Side-chain swaps in a minibinder against a Sphingobium calcium-binding repeat protein

Target, a hemolysin-type calcium-binding repeat-containing protein from Sphingobium, or possibly one domain of it: MAVIKGTPGNGNTADDLTGTDASDQIAGGDGNDRIRGGLGDDFISGGAGDDGITGNQGDDLLFGGDGNDDLNGGADYDTAQYRGALSDYTIYLNDRGEVIIIDSVGGRDGRDTLKNIEALKFWENGAYKTYAIADILP

Starting binder, 73 residues: QSRRARRRQQRLDRLLGMTNRELFDELVDDAMADIVPDPSQPPTREQVEEAAEWAFDDMQDVLAERERARRAS

A model of the two together, with the target as the first chain:
Amino acid sequence: MAVIKGTPGNGNTADDLTGTDASDQIAGGDGNDRIRGGLGDDFISGGAGDDGITGNQGDDLLFGGDGNDDLNGGADYDTAQYRGALSDYTIYLNDRGEVIIIDSVGGRDGRDTLKNIEALKFWENGAYKTYAIADILP
Amino acid sequence: QSRRARRRQQRLDRLLGMTNRELFDELVDDAMADIVPDPSQPPTREQVEEAAEWAFDDMQDVLAERERARRAS
Repeated sequence: MAVIKGTPGNGNTADDLTGTDASDQIAGGDGNDRIRGGLGDDFISGGAGDDGITGNQGDDLLFGGDGNDDLNGGADYDTAQYRGALSDYTIYLNDRGEVIIIDSVGGRDGRDTLKNIEALKFWENGAYKTYAIADILP
Repeated sequence: QSRRARRRQQRLDRLLGMTNRELFDELVDDAMADIVPDPSQPPTREQVEEAAEWAFDDMQDVLAERERARRAS
């Protein structure tokens, strides 16, 4: 297990981070980052900026953070995590089969594009609640 | 034996039977309870990341204890 962090927040420096074959925690920091989890069940935060996150293999938990992020869970069962309640978000499927999720609260989670994600995690009533995307979308 | 040490041991005994995903989720929930002062408000980005860091650190201790318990059995 590893903790991997990108460049600290005094610049919009894009990082390219890759996890190990074990369960890792990865944080991109500020800037528009590219992050790969690798094998194992990973927690990945993009941080601030417009980030690209790929969980790869394992059951991954992806937090895009601030900005407009591209999240690809990869193989197995992956979850995207959000800071507000389900009712705060507009969620729909585009023509390419990607889930678009838009935070109604400005300056928070922004507009993310999700691929190969099976669940969404929201903060409701003081705890995280997990929803299968199949239950949210037709 | 301090009260903190006793609570830690009780928590570790409960957590030894969980999958790694269940364990991480449980440890994140515990960290969020300490980090978020008003649970009716959404966490900040920094609070989400801090809770994961706390959970990851605690997970190292639980996994070490699982390894010791597995060898002892």

The site is a face of beta strands with loops around its rim. Target Phe43 and Phe63 lie in the middle, where binder Phe24 from helix 2 and Val48 and Ala52 from helix 3 cover them. On one side, binder Met32 and the loop between these helices meet target Trp123. On the other, binder Phe56 rests against the target's N-terminus. Binder Asp25, Arg45 and Glu53 form salt bridges with target Lys121, Asp66 and Lys5, respectively.

All structures and effects described here are model predictions, and none has been checked by experiment. Each variant is made from, and compared with, the best design so far, called the parent.

The first variant is Met32Glu + Leu63Asn. Binder Met32 lies against target Trp123 and Tyr128, while Leu63 in helix 3 only grazes target Met1. The pair ranks about level with the parent and is not kept. Neither new side chain can be placed reliably. A carboxylate would normally be a poor partner for aromatic ring faces, but the ranking shows no such penalty.

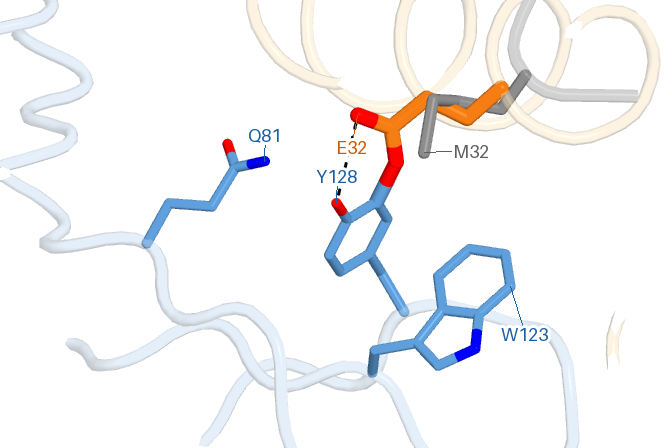
Met32Glu beside target Gln81, Trp123 and Tyr128, with the old side chain in gray, the new one in orange and target residues in blue. In every panel, a dashed line is a polar contact in that particular model; a bond that most other predictions lack is treated as absent in the text.

Phe56Tyr + Gln60Tyr changes helix 3. Binder Phe56 covers target Met1, Ala2, Val3, Asp24 and Gln25, and Gln60 leans on target Met1. Predicted binding is essentially unchanged, so the parent stays. Tyr56 retains the packing and adds hydrogen bonds to the backbone of target Met1 and Ala2, while Tyr60 hardly reaches Met1. Elsewhere, binder Pro39 loses its backbone hydrogen bond with target Gly126. The gains and losses may cancel.

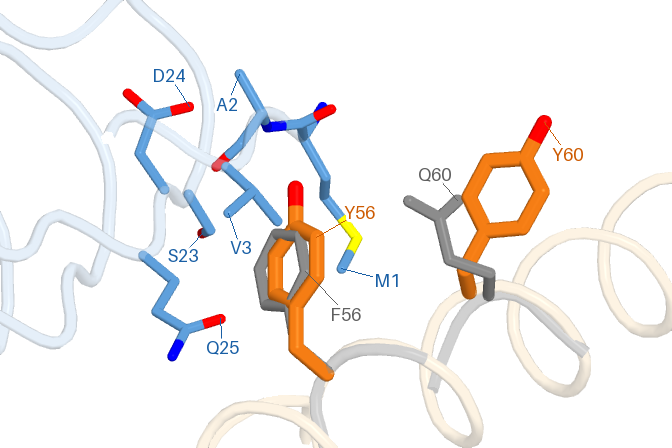
Phe56Tyr + Gln60Tyr with target Met1, Ala2, Val3, Asp24 and Gln25.

Phe56Ile, on its own, replaces that same ring over the target's N-terminus with a smaller, branched side chain. The predicted effect is neutral, and the swap is set aside. Ile56 touches only target Met1 and Gln25. Together with the tyrosine variant, this suggests that the ranking depends little on how much of this patch is covered.

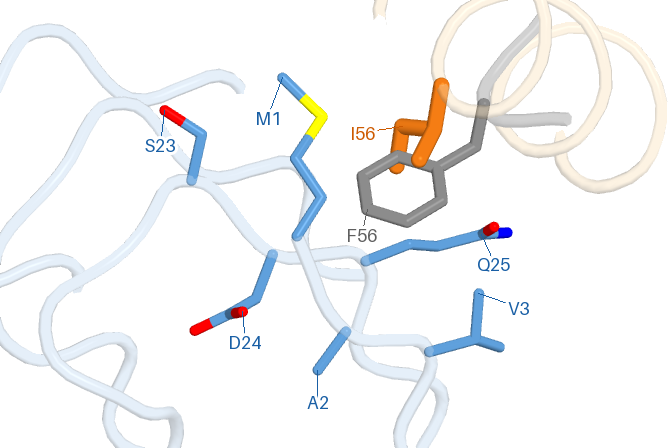
Phe56Ile with target Met1, Ala2, Val3, Asp24 and Gln25.

In Thr44Glu + Met59Ala, the binder's loop residue Thr44 starts out just brushing target Arg83, and Met59 in helix 3 has no lasting contact. The variant ranks much like the parent, which is retained. Glu44 also just brushes Arg83, and Ala59 lies at the margin of target Met1. The new acid forms no salt bridge, which may be why the opposite charge nearby brings no benefit.

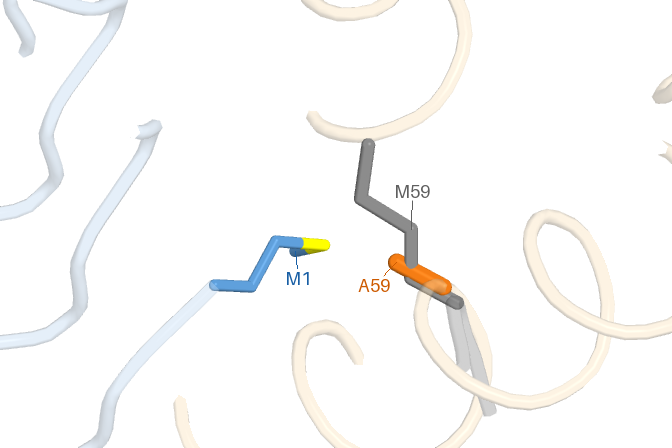
Met59Ala near target Met1.

Phe24Trp enlarges the helix 2 ring that sits on target Phe43. This variant is predicted to bind about as well as the parent and is not carried forward. Trp24 spreads across target Gln25, Asp41, Asp42 and Phe43 and hydrogen-bonds to the Asp41 backbone. Binder Asn20 also comes against target Asp41, and binder Asp29 pairs with target Lys121. The contacts do not explain why this fuller interface earns nothing.

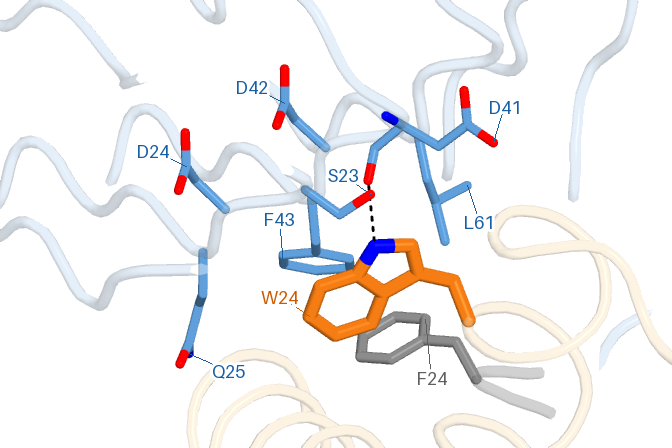
Phe24Trp among target Gln25, Asp41, Asp42 and Phe43.

Thr44Trp + Ala52Leu adds bulk at the loop threonine that skims target Arg83 and at the helix 3 alanine that faces target Phe43. The predicted effect is negative, and both swaps are dropped. The model gives no dependable arrangement for either residue. Crowding is a possible cause, but the pairing does not show which swap is responsible.

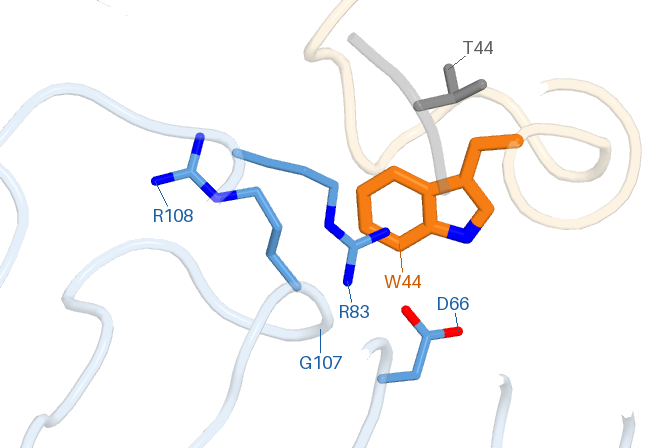
Thr44Trp near target Asp66, Arg83, Gly107 and Arg108.

Asp13Gln + Val48Ala combines a helix 1 position that makes no stable contact with the helix 3 valine that rests on target Phe63 and Arg83. The ranking hardly moves, and the parent stands. Ala48 still meets Phe63 but no longer Arg83. Binder Pro43 also leaves Arg83, and the backbone bond from binder Pro39 to target Gly126 disappears. These contacts seem dispensable in this setting.

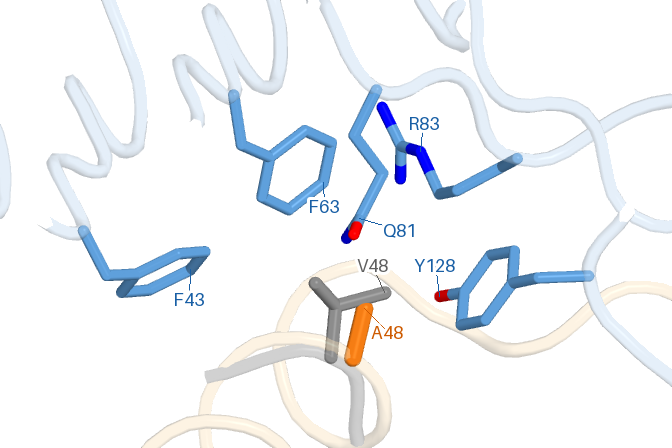
Val48Ala with target Phe43, Phe63, Gln81 and Arg83.

Next is Pro39Trp + Arg45Glu. In the binder loop, Pro39 uses its backbone to hydrogen-bond with target Trp123 and Gly126. Arg45 in helix 3 lies along target Gly47, Ala48 and Phe63 and forms the salt bridge to Asp66. The variant is predicted to bind more weakly and is discarded. The positions of the new residues are uncertain. Reversing the charge beside Asp66 could turn attraction into repulsion, though losing the proline could also unsettle the loop.

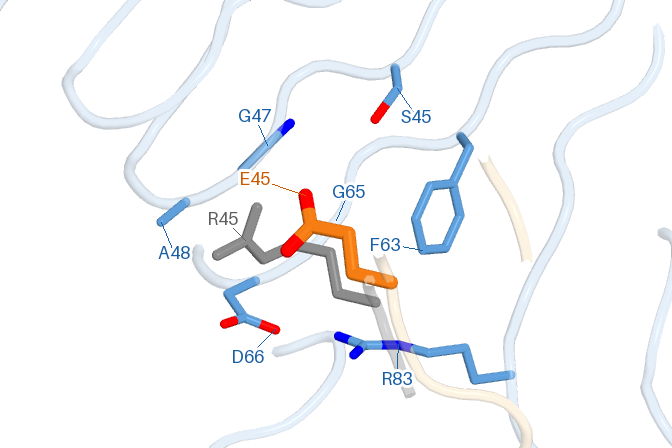
Arg45Glu beside target Gly47, Ala48, Phe63 and Asp66.

Pro42Tyr + Thr44Asp alters loop residues with only glancing contacts: Pro42 with target Arg83, Arg108 and Trp123, and Thr44 with Arg83. No real change in binding is predicted, and neither swap is kept. Tyr42 settles against target Gly84 and Trp123 and hydrogen-bonds to Asp88, while Asp44 stays at the fringe of Arg83. Binder Pro39 gives up its hydrogen bond to Trp123, perhaps offsetting what the tyrosine adds.

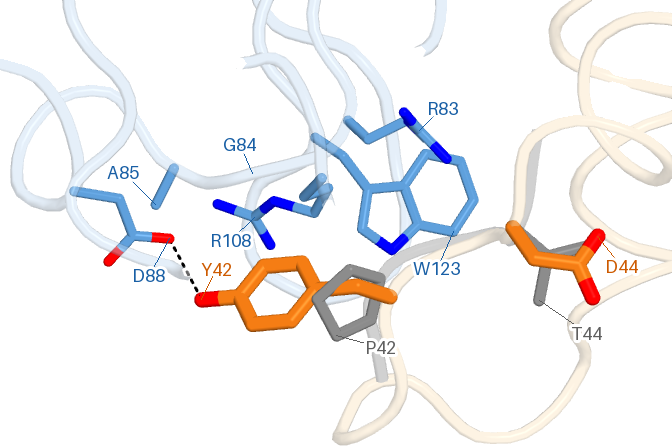
Pro42Tyr + Thr44Asp with target Arg83, Gly84, Asp88 and Trp123.

Pro42Leu + Ala52Leu changes the same lightly engaged proline along with the alanine over target Phe43. It ranks on a par with the parent and does not replace it. Neither leucine is placed with confidence, so there are no contacts to interpret. Since Ala52Leu appears here without a net loss, the earlier decline may owe more to Thr44Trp, or to that particular combination.

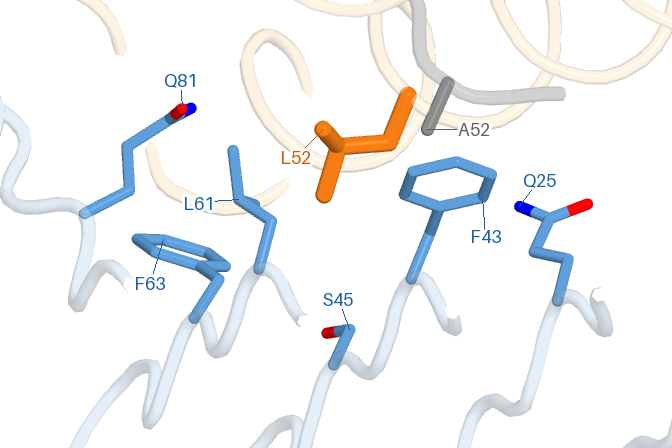
Ala52Leu among target Phe43, Ser45, Leu61 and Phe63.

Phe24Leu trades the binder ring on target Phe43 for an aliphatic side chain. The predicted effect is again neutral, leaving the parent in place. Leu24 shifts to target Leu61. Binder Asp29 gains a salt bridge to target Lys121, while binder Pro39 loses its hydrogen bond to target Trp123. An aromatic ring does not appear necessary at position 24.

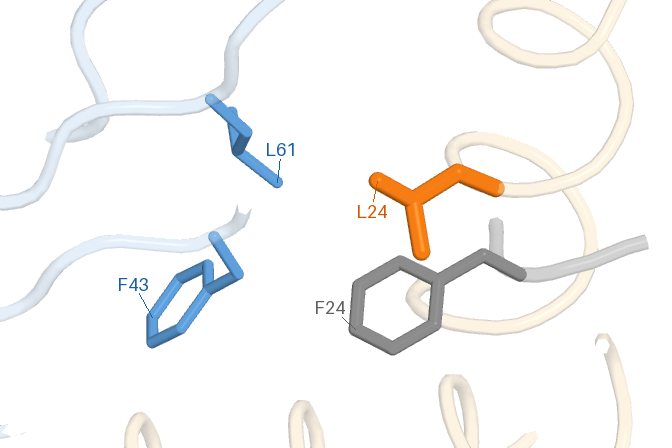
Phe24Leu beside target Phe43 and Leu61.

Asn20Asp + Met32Ala acts toward opposite ends of helix 2. Asn20 has no persistent partner, and Met32 lies on target Trp123 and Tyr128. This variant ranks better and becomes the parent. Ala32 still reaches both rings, and Asp20 makes only faint contact with target Asp41. Binder Arg21 now hydrogen-bonds to the backbone of target Asp60, and binder Asp29 pairs with target Lys121. In the binder loop, Pro39 loses its bond to Trp123 and Pro43 leaves target Arg83. A smaller residue at 32 may let helix 2 seat more favorably, or Asp20 may help position its neighbor Arg21; the two swaps cannot be credited separately.

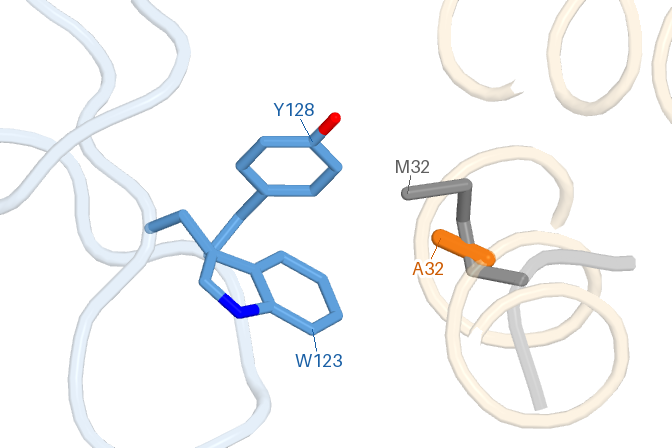
Met32Ala beside target Trp123 and Tyr128.

Val48Ile + Met59Tyr enlarges two residues of helix 3. Val48 contacts target Phe63 and Arg83, and in this parent Met59 rests on target Met1. The pair is predicted to bind worse and is dropped. Ile48 keeps the valine's partners, whereas Tyr59 moves to target Ser23. Binder Arg21 loses its hydrogen bonds to the backbone of target Asp59 and Asp60 and lies against Tyr77 instead, and binder Phe56 parts from target Ala2. Extra bulk at either position may shift the binder enough to disturb helix 2.

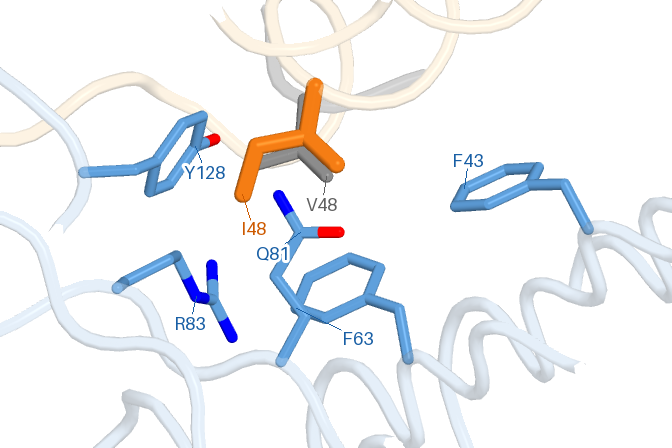
Val48Ile with target Phe43, Phe63, Gln81 and Arg83.

Arg45Asp + Asp57Glu also falls in helix 3. Arg45 runs over target Gly47 and Phe63 to pair with Asp66, while Asp57 has no regular target contact. The predicted effect is negative, so the parent is unchanged. Asp45 still touches Phe63 and finds a salt bridge with target Arg83, but it sits close to the like charges of target Asp66 and Asp109. Glu57 remains unengaged. Binder Arg21 again exchanges its hydrogen bonds to the target backbone for contact with Tyr77. New contacts from binder Glu49 to target Gln25 and from binder Phe56 to target Phe43 do not make up the difference. Repulsion at position 45 is the likeliest cause, and it would also fit the variant containing Arg45Glu.

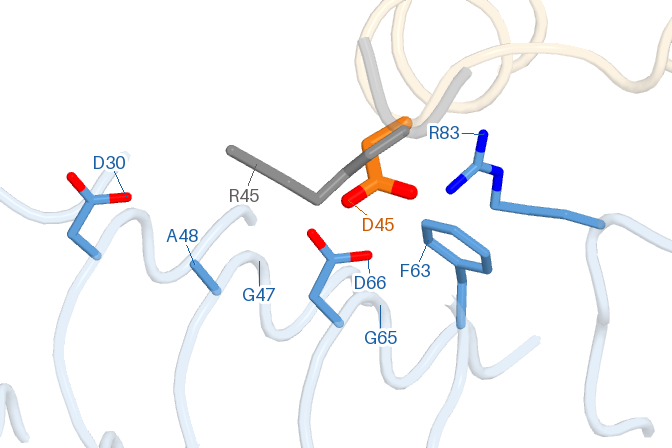
Arg45Asp beside target Gly47, Phe63, Asp66 and Arg83.

Phe24Ile puts a beta-branched side chain in place of the helix 2 ring on target Phe43. The variant is predicted to bind more tightly and takes over as the parent. Ile24 lies against target Asp41. Binder Asp20 now touches and hydrogen-bonds to target Ser23, and the backbone of binder Arg21 bonds to Asp41, although binder Phe56 draws away from target Ala2, Val3 and Ser23. The compact isoleucine may let this end of helix 2 reach its polar partners. Smaller size alone is an incomplete explanation, because leucine was neutral. That swap was made before Asp20 and Ala32 were present, so either shape or background could account for the difference.

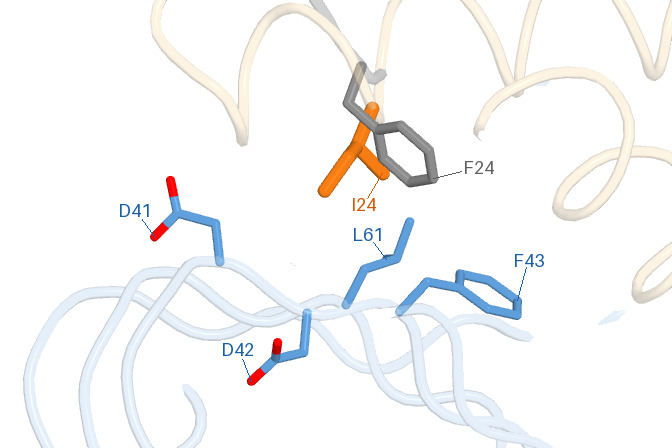
Phe24Ile with target Asp41, Asp42, Phe43 and Leu61.

In Leu12Met + Val28Ile, the helix 1 leucine has no sustained contact, and the helix 2 valine only skims target Gln81, Lys121 and Tyr128. The predicted effect is positive, and both swaps are carried forward. Met12 likewise finds no steady partner, while Ile28 fits against target Phe43 and Tyr128. Its extra carbon plausibly fills space between these rings, including surface on Phe43 that the binder's Phe24 once covered. The contacts point to Val28Ile, though no variant tests it alone.

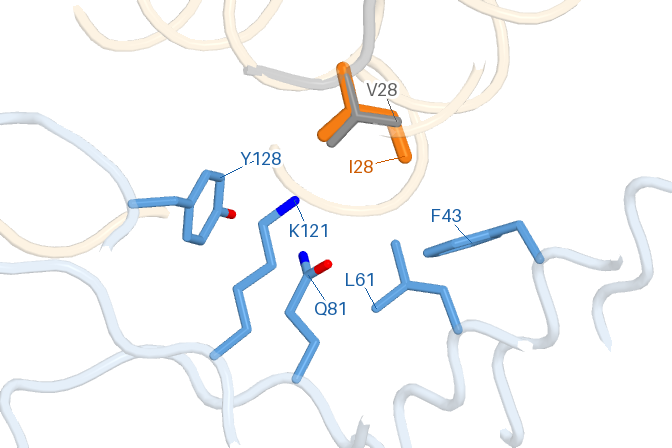
Val28Ile among target Phe43, Gln81, Lys121 and Tyr128.

That variant is the best design overall. It carries Leu12Met + Asn20Asp + Phe24Ile + Val28Ile + Met32Ala, ranks far better than the start, and has a confidently predicted interface.

Final binder: QSRRARRRQQRMDRLLGMTDRELIDELIDDAAADIVPDPSQPPTREQVEEAAEWAFDDMQDVLAERERARRAS

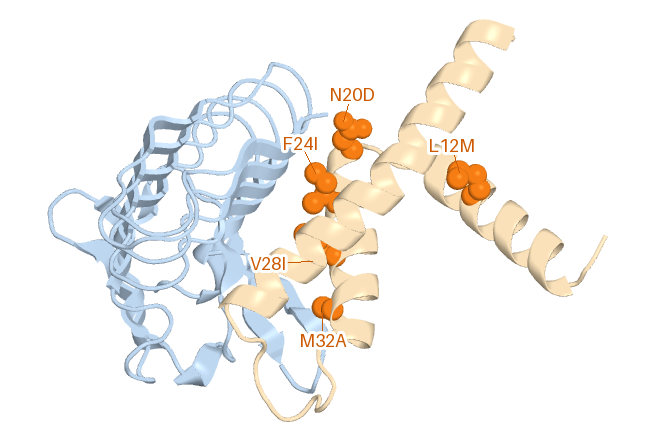
The final complex, with the target in pale blue, the binder in pale orange and the side chains that differ from the start as orange spheres.

Against this target, the predictions favor compact nonpolar side chains over the exposed aromatic rings, surrounded by matched polar groups. On binder helix 2, that means isoleucine at 24 against target Asp41, isoleucine at 28 against target Phe43 and Tyr128, and alanine at 32 against target Trp123 and Tyr128. Of these, only Ile24 is supported by a single swap. Around them, binder Asp20 hydrogen-bonds to target Ser23, binder Arg21 bonds to target Asp41, Asp60 and Thr79, and binder Asp25 and Asp29 pair with target Lys121.

On helix 3, the favored design keeps Val48 and Ala52 over target Phe63 and Phe43, a positive Arg45 for target Asp66, and glutamates at 49 and 53 for target Ser45 and Lys5, though those glutamates were never varied. Position 56 accepts phenylalanine, tyrosine or isoleucine, and no variant with a loop swap brings a gain. The clearest thing to avoid is an acid at binder position 45. The bulky pairs Thr44Trp + Ala52Leu and Val48Ile + Met59Tyr are also disfavored, and larger aromatics that add contacts at 24, 42 or 56 bring no predicted advantage in the variants tried.